User: Helix surfaces, loops and scattered charges make up this site on a DinB family protein from a Rhodothermaceae bacterium. How can a 73-residue minibinder cover the nonpolar parts while satisfying the polar ones?

Target: MKQAFALFLIATVVALPASAQEHDNSAYLTAFSGDFDGASEKLHSLGEAIPEDLFDWRPAEGIRSVLEVLDHVSDANFGIAAALGHASDYGSNKSETKEAALERLMASQNHVRGLLETMGDADLGESIQLFGMQLNVYGALAIIGGHTHEHLGQMIAYARSNGVAPPWSGG

Starting binder: DFEEQVQALEELMQEVMQMYENGEITAEEVREALEQLRDIVEEIQEEDGAGSNPAAVQIFIFSLDFFEDLIQQ

The two are predicted to dock like this:
Amino acid sequence: MKQAFALFLIATVVALPASAQEHDNSAYLTAFSGDFDGASEKLHSLGEAIPEDLFDWRPAEGIRSVLEVLDHVSDANFGIAAALGHASDYGSNKSETKEAALERLMASQNHVRGLLETMGDADLGESIQLFGMQLNVYGALAIIGGHTHEHLGQMIAYARSNGVAPPWSGG
Amino acid sequence: DFEEQVQALEELMQEVMQMYENGEITAEEVREALEQLRDIVEEIQEEDGAGSNPAAVQIFIFSLDFFEDLIQQ
């Protein structure tokens, strides 16, 4: 009787661990998506607030202009998504106008959102190669998020340097 | 072929960054070289037409921009 209970308990434990080992990324993706969305919406709205005649402005020779920073963020969103197996059909050509840069930025941000929708049960610990670096999917997502915040901060400084207040600010 | 051309461009990009790390070229010279590499990959993509690999181009362009970020900070 006691040996029969022990065997039953062992079988139950084996069944539970197998079911519990499935990937469920919902908590992580909720946090990442919220943070990415917030920074991305700020960046796009800030780009809209900057007058077109300032899109060629740069703080110094050899430093990216307003236009070039927005394209650079778009390149990173598309390129990292492509490295994760989610390439875009959107063109890779540099933007020549404020309208083109903002349209491309929005497309790139939506492309990352679409990638995130595929990841609810993916193995985020899966190894990837990104530019000769050995990363995992968590690492690639960290770069997407960090890069967006890095250049949002840069664009806030650019805007403020030209007397443009961010739309979400008090002035 | 297209993939071999992109791989050759990746090797050139790595050489440019090594020269920078060794102090052989300036940050301005790196930016000019990386911009030329971007123009070349876009030209190669246009010449291959519908048969091009957009993933390889998107990854390569990000790699150029990633290195440019390292030298601007």

Advisor: Replacements in the binder let us explore that. All structures and binding outcomes here are computed, not measured.

User: Binder Glu35, Arg38 and Glu68 form salt bridges with target Lys94, Asp75 and Arg64, respectively. True or false: Glu35Tyr+Arg38Val+Glu68Asp binds less well than the start.

Advisor: True; predicted binding is far weaker. No reliable pose emerges, though removing two charged partners is a plausible cause.

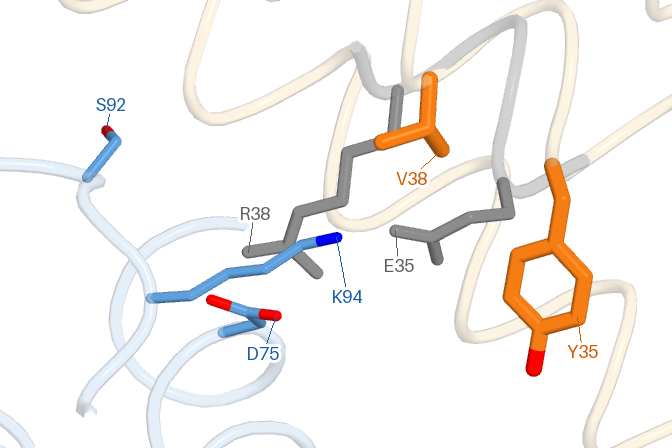
Arg38Val and Glu35Tyr near target Asp75, Ser92 and Lys94, with old side chains gray, new ones orange and target residues blue. These views use one predicted model apiece and draw its polar contacts as dashes; the discussion ignores those that don't recur across predictions.

User: Binder Ala55 grazes target Ala82, Gln58 hydrogen-bonds to target Ser88's backbone, and Phe62 rests on target Ala76, Ile80 and Leu130. Is Ala55Ser+Gln58Leu+Phe62Tyr stronger or weaker?

Advisor: Much weaker, in the prediction. The pose is uncertain, but leucine's side chain cannot supply that hydrogen bond.

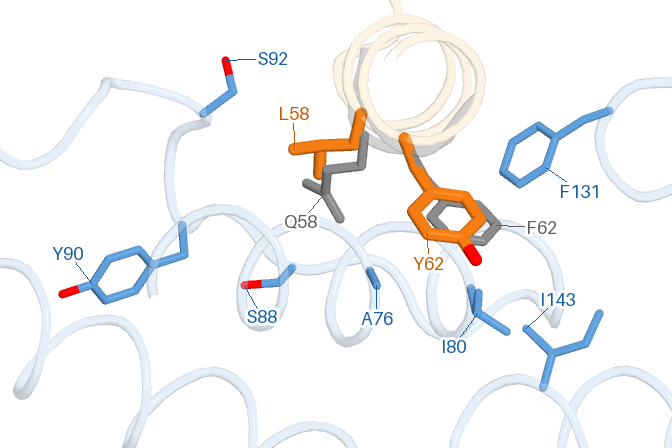
Phe62Tyr and Gln58Leu near target Ala76, Ile80 and Ser88.

User: Binder Ser63 touches target Phe131, and Gln72 skims target Arg64. Assess whether Ser63Glu+Gln72Leu damages binding.

Advisor: It doesn't; predicted binding improves, making this the best design so far. Binder Glu63 adds target Leu130 and a hydrogen bond to Phe131's backbone, while Leu72 stays peripheral. Glutamate's reach may help, although the binder loses its contacts with target Lys94.

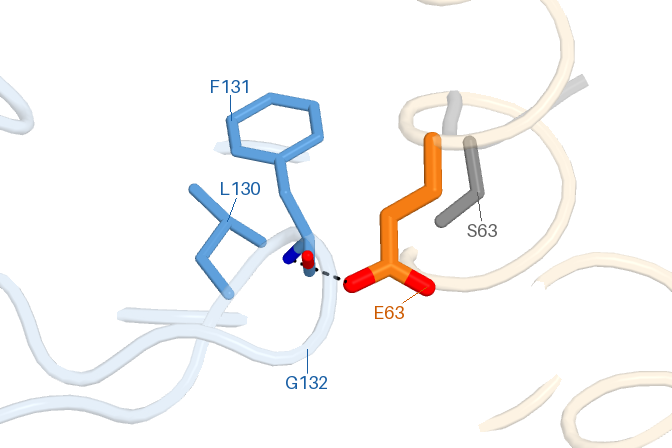
Ser63Glu near target Leu130, Phe131 and Gly132.

User: Building on that, binder Ile59 meets target Ala82 and Ala83, Asp65 meets target His72, and Glu68 pairs with target Arg64. Does Ile59Leu+Asp65Ile+Glu68Lys improve binding, or is it a liability?

Advisor: It's a predicted liability. Binder Leu59 keeps its contacts and Ile65 adds some, but Lys68 probably repels target Arg64.

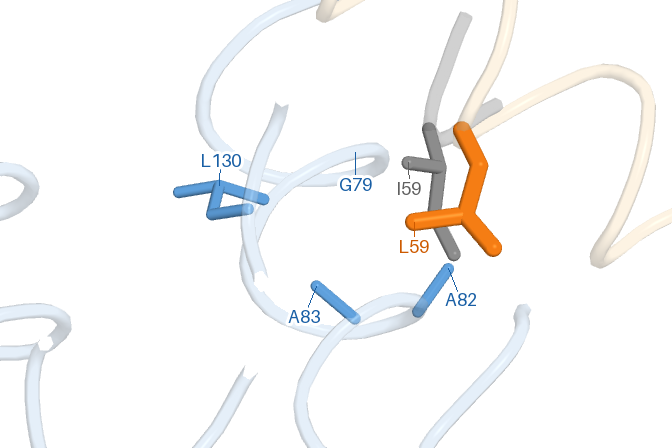
Ile59Leu near target Ala82 and Ala83.

User: Binder Glu42 brushes target Lys94, while Gln45 and Gln58 hydrogen-bond to target Ser92 and Ser88. True or false: Glu42Lys+Gln45His+Gln58Asn binds less well than the best design so far.

Advisor: True, and the predicted loss is large. Without a dependable pose, I can only suggest that asparagine is too short or the added positive charge unwelcome.

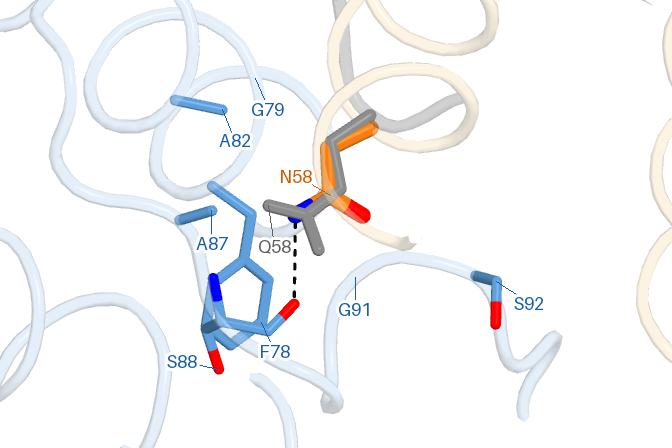
Gln58Asn near target Ala82 and Ser88.

User: Binder Phe62 sits against target Ala76, Gly79, Ile80, Leu130 and Phe131; Glu68 and Gln73 engage target Arg64 and Glu150. Stronger or weaker with Phe62Tyr+Glu68Gln+Gln73Lys?

Advisor: Weaker, as modelled. Binder Lys73 forms a salt bridge to target Glu150, but Gln68 keeps only a hydrogen bond, Tyr62 packs less widely, and Asp69 loses target His147 and His151. The hydroxyl may suit this nonpolar patch poorly.

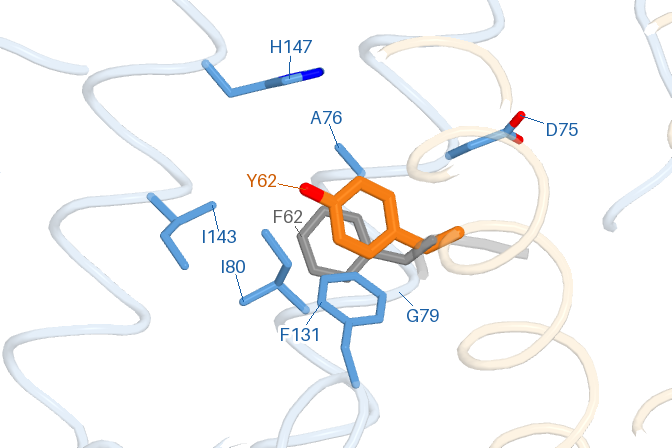
Phe62Tyr near target Ala76, Ile80 and Phe131.

User: Binder Ala55 lies near target Ala87, and Glu63 holds target Leu130 and Phe131. Assess whether Ala55Pro+Glu63Met damages binding.

Advisor: It doesn't; predicted binding is stable, and neither replacement is kept. Binder Pro55 settles on target Ala87, while Met63 retains only Phe131. Gains and losses may cancel.

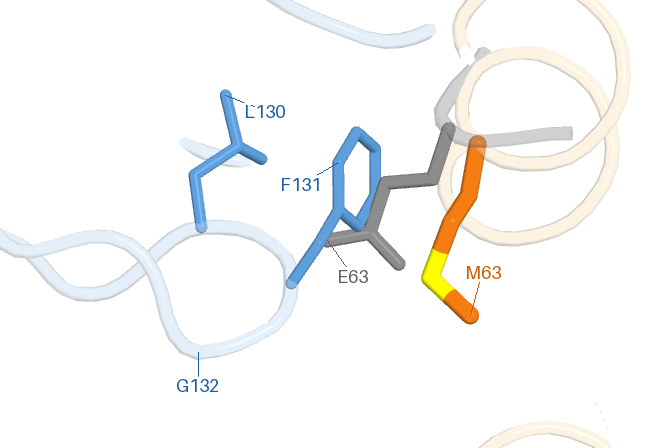
Glu63Met near target Leu130 and Phe131.

User: Binder Glu68 pairs with target Arg64, and Gln73 hydrogen-bonds to target Glu150. Is Glu68Gln+Gln73Met an improvement or a liability?

Advisor: Neither; it's predicted to be neutral and is set aside. Binder Gln68 scarcely reaches target Arg64, while Met73 lies against target Glu150 and Gln154. Both original bonds seem dispensable here.

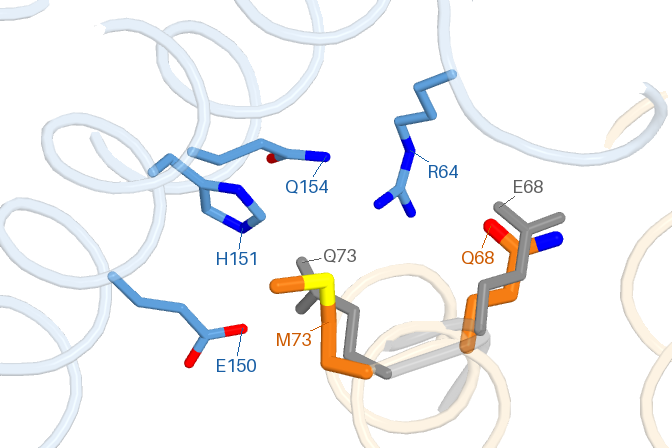
Gln73Met and Glu68Gln near target Arg64, Glu150 and Gln154.

User: Binder Phe62 and Glu63 share target Leu130 and Phe131; Asp69 engages target Arg64, His72, His147 and His151. True or false: Phe62Trp+Glu63Met+Asp69Lys weakens binding.

Advisor: True; it's predicted to be far weaker, with no trustworthy pose. Methionine was tolerated earlier, so suspicion falls on tryptophan's bulk or the charge reversal beside target Arg64.

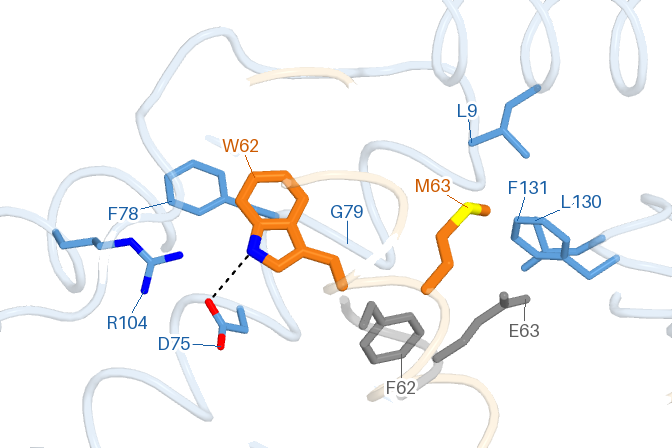
Phe62Trp and Glu63Met near target Gly79, Leu130 and Phe131.

User: Binder Gln58 contacts target Ala82 and Ser88, and Ile59 covers target Ala82 and Ala83. Is Gln58Lys+Ile59Met stronger or weaker?

Advisor: Far weaker, by prediction. Binder Lys58 hydrogen-bonds to the backbone of target Ser88 and Tyr90, and Met59 keeps both alanines, so these contacts don't explain the drop.

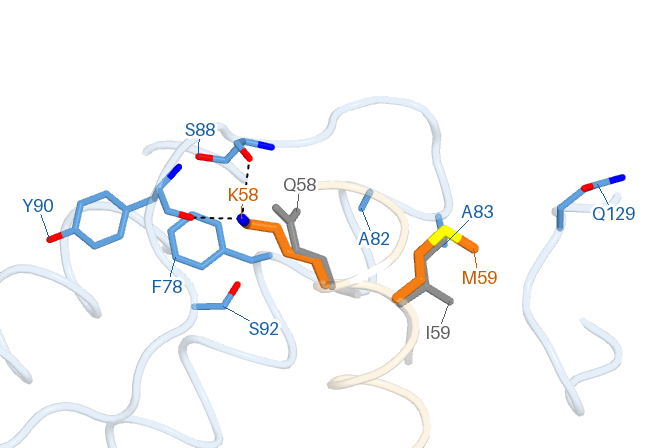
Gln58Lys and Ile59Met near target Ala82, Ala83, Ser88 and Tyr90.

User: Binder Gln14 grazes target Phe131 and Gly132, Glu68 pairs with target Arg64, and Leu72 skims target Gly62 through Arg64. Assess whether Gln14Arg+Glu68Gln+Leu72Tyr damages binding.

Advisor: It does; predicted binding suffers. All three new side chains make only glancing contact, and binder Gln73 loses target Glu150. Since Gln68 appeared in a neutral variant, the other two are likelier causes.

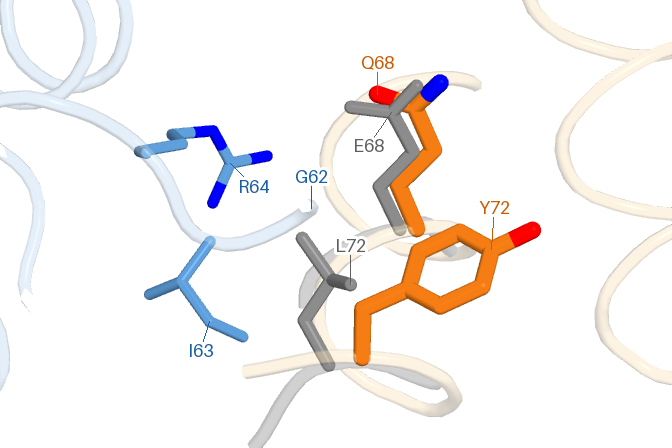
Leu72Tyr and Glu68Gln near target Gly62, Ile63 and Arg64.

User: Binder Glu63 holds target Leu130 and Phe131, and Glu68 pairs with target Arg64. Does Glu63Ser+Glu68Asp help, or is it a liability?

Advisor: It's a computed liability. Binder Asp68 preserves the salt bridge, but Ser63 gives up target Leu130 and the backbone hydrogen bond, suggesting that length matters there.

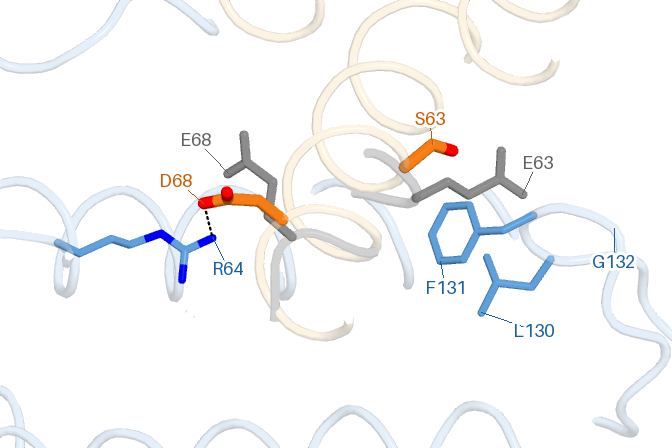
Glu63Ser and Glu68Asp near target Arg64, Leu130 and Phe131.

User: Binder Ile59 covers target Ala82 and Ala83, and Phe66 leans on target Phe131. True or false: Ile59Thr+Phe66Leu binds less well.

Advisor: True, according to the prediction. Binder Thr59 makes only faint contact, and Leu66 leaves target Phe131 for Ile143. Reduced nonpolar packing may be responsible.

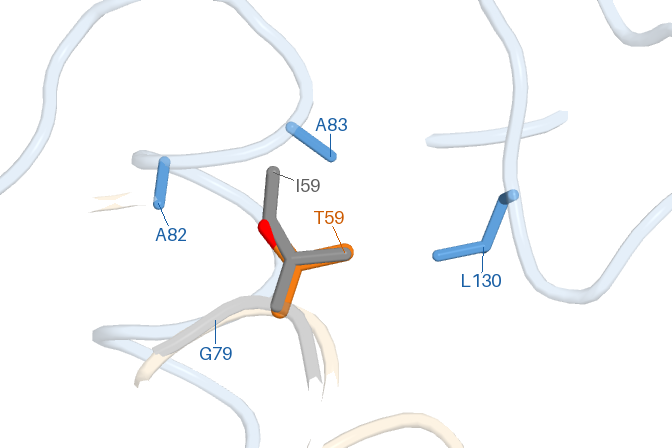
Ile59Thr near target Ala82 and Ala83.

User: Binder Arg38 pairs with target Asp75, and Phe62 occupies the patch around target Ile80. Stronger or weaker with Arg38Glu+Phe62Lys?

Advisor: Predicted binding is much weaker, and no credible pose remains. Glutamate could repel target Asp75, and lysine would bring charge into nonpolar surroundings.

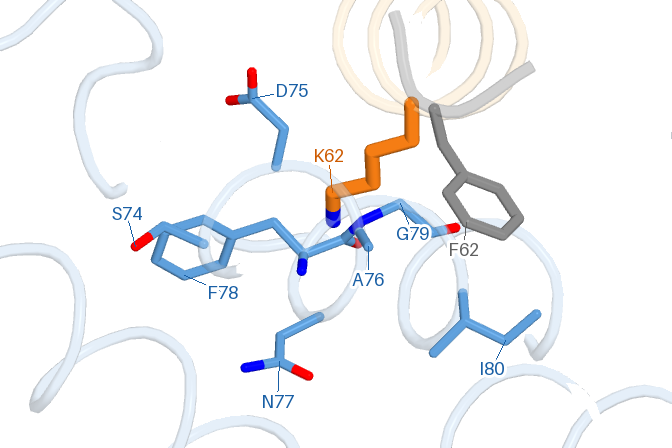
Phe62Lys, laid onto the earlier design's pose, near target Ala76, Gly79 and Ile80.

User: Binder Asp48 has no lasting target contact, Asp65 touches target His72 near Asp75, and Phe66 meets target Phe131. Assess whether Asp48Tyr+Asp65Gly+Phe66Thr damages binding.

Advisor: It doesn't; predicted binding improves greatly, giving a new best design so far. Binder Gly65 keeps a backbone hydrogen bond to target Arg64, Thr66 retains Phe131, and Tyr48 stays unengaged. Binder Gln45 and Asn53 gain hydrogen bonds to target Asn93. Relieving repulsion from target Asp75 may help, though no replacement is tested alone.

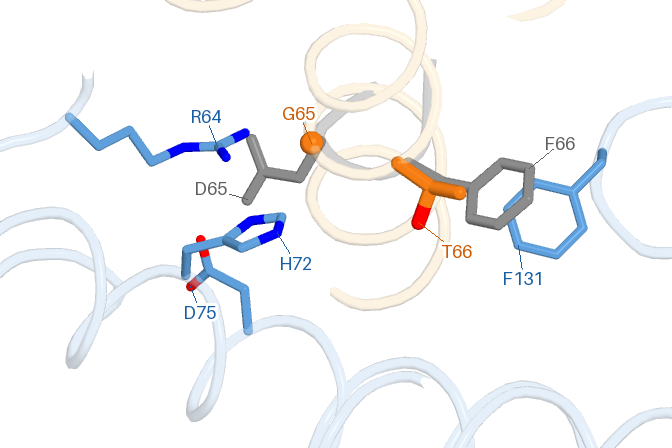
Asp65Gly and Phe66Thr near target Arg64, His72, Asp75 and Phe131.

User: In that design, binder Ile61 lies against target Asp75 and Asn93, and Glu68 pairs with target Arg64. Is Ile61Thr+Glu68Gly an improvement or a liability?

Advisor: A severe liability, as modelled. The salt bridge disappears, and binder Thr61, Gln45 and Asn53 all lose target Asn93. Isoleucine may support that loop, while glycine may loosen the binder's helix.

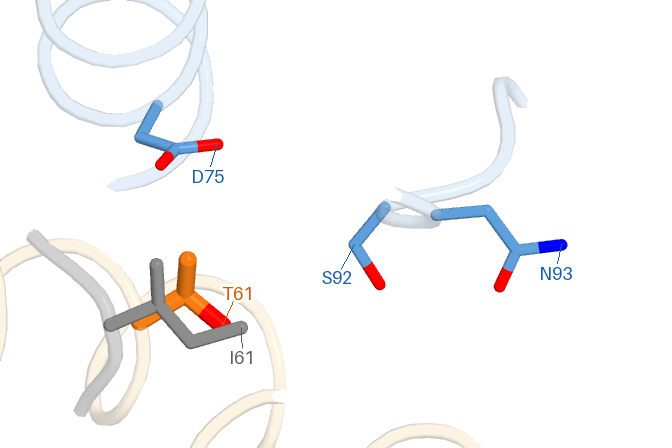
Ile61Thr near target Asp75, Ser92 and Asn93.

User: Binder Ala55 grazes target Ala82, Glu63 holds target Leu130 and Phe131, and Asp69 engages target Arg64, His72 and His147. True or false: Ala55Gln+Glu63Ile+Asp69Asn weakens binding.

Advisor: True; predicted binding falls and the pose shifts. Binder Gln55 hydrogen-bonds to target Ala82's backbone, but Ile63 keeps only Phe131, and Asn69 loses the salt bridge and target His147. The missing charge may matter.

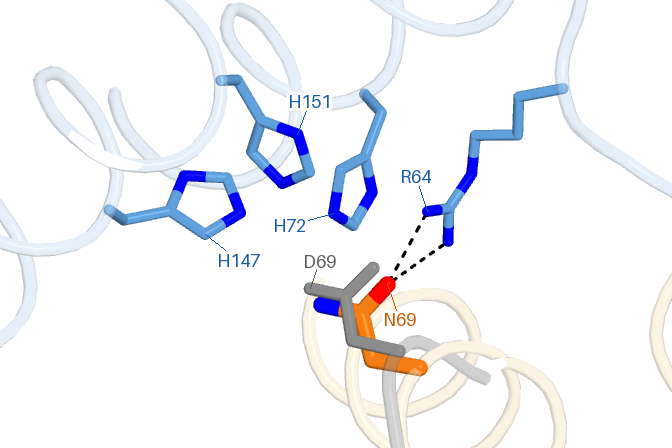
Asp69Asn near target Arg64, His72, His147 and His151.

User: Binder Ala55 lies near target Ala87, Phe62 spans target Ala76, Gly79, Ile80, Leu130 and Phe131, and Thr66 touches target Phe131. Is Ala55Pro+Phe62Ala+Thr66Tyr stronger or weaker?

Advisor: Stronger, in the prediction, so all three are kept. Binder Pro55 rests on target Ala87, Ala62 touches just Gly79, and Tyr66 packs against Phe131. Shrinking one side chain may make room for the ring a helical turn away.

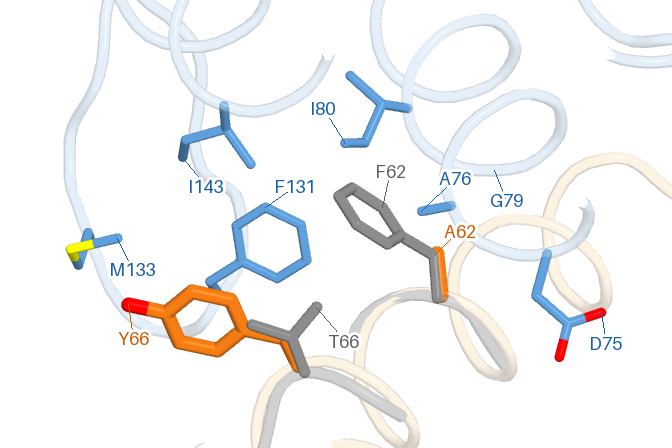
Phe62Ala and Thr66Tyr near target Gly79, Ile80 and Phe131.

User: Which design is best overall, and what does this target want?

Advisor: That last variant, predicted to bind far better than the start, with a confidently modelled interface. It carries Asp48Tyr+Ala55Pro+Phe62Ala+Ser63Glu+Asp65Gly+Phe66Tyr+Gln72Leu.

Final binder: DFEEQVQALEELMQEVMQMYENGEITAEEVREALEQLRDIVEEIQEEYGAGSNPPAVQIFIAELGYFEDLILQ

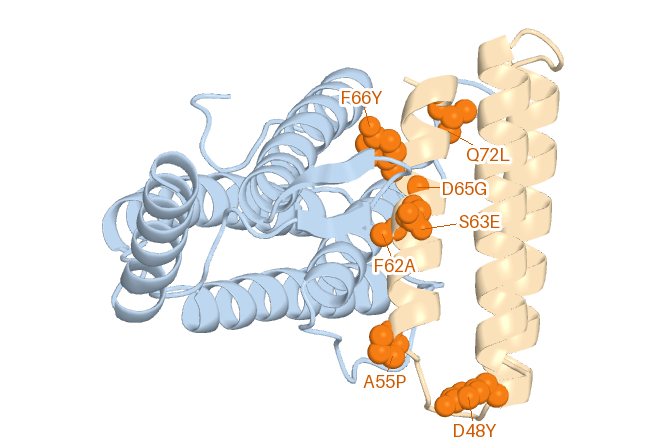
The whole final complex, with the target pale blue, the binder pale orange and side chains that differ from the start as orange spheres.

The predictions favor an interface carried mainly by the binder's third helix. Its Ile59 covers target Ala82 and Ala83, Ile61 meets target Asp75 and Asn93, and long Glu63 and aromatic Tyr66 and Phe67 gather around target Phe131. Small residues suit binder positions 62 and 65 in this combination.

They also favor matched polar partners: binder Arg38 with target Asp75, Asp69 with target Arg64 and the nearby histidines, Gln58 with target Ser88's backbone, and Gln45 and Asn53 with target Asn93. Binder position 73 appears more forgiving.

Because replacements came in groups, the cautions are inferences: avoid positive charge facing target Arg64, negative charge beside target Asp75, larger or charged residues at binder position 62, threonine at 59 or 61, and replacing binder Gln58.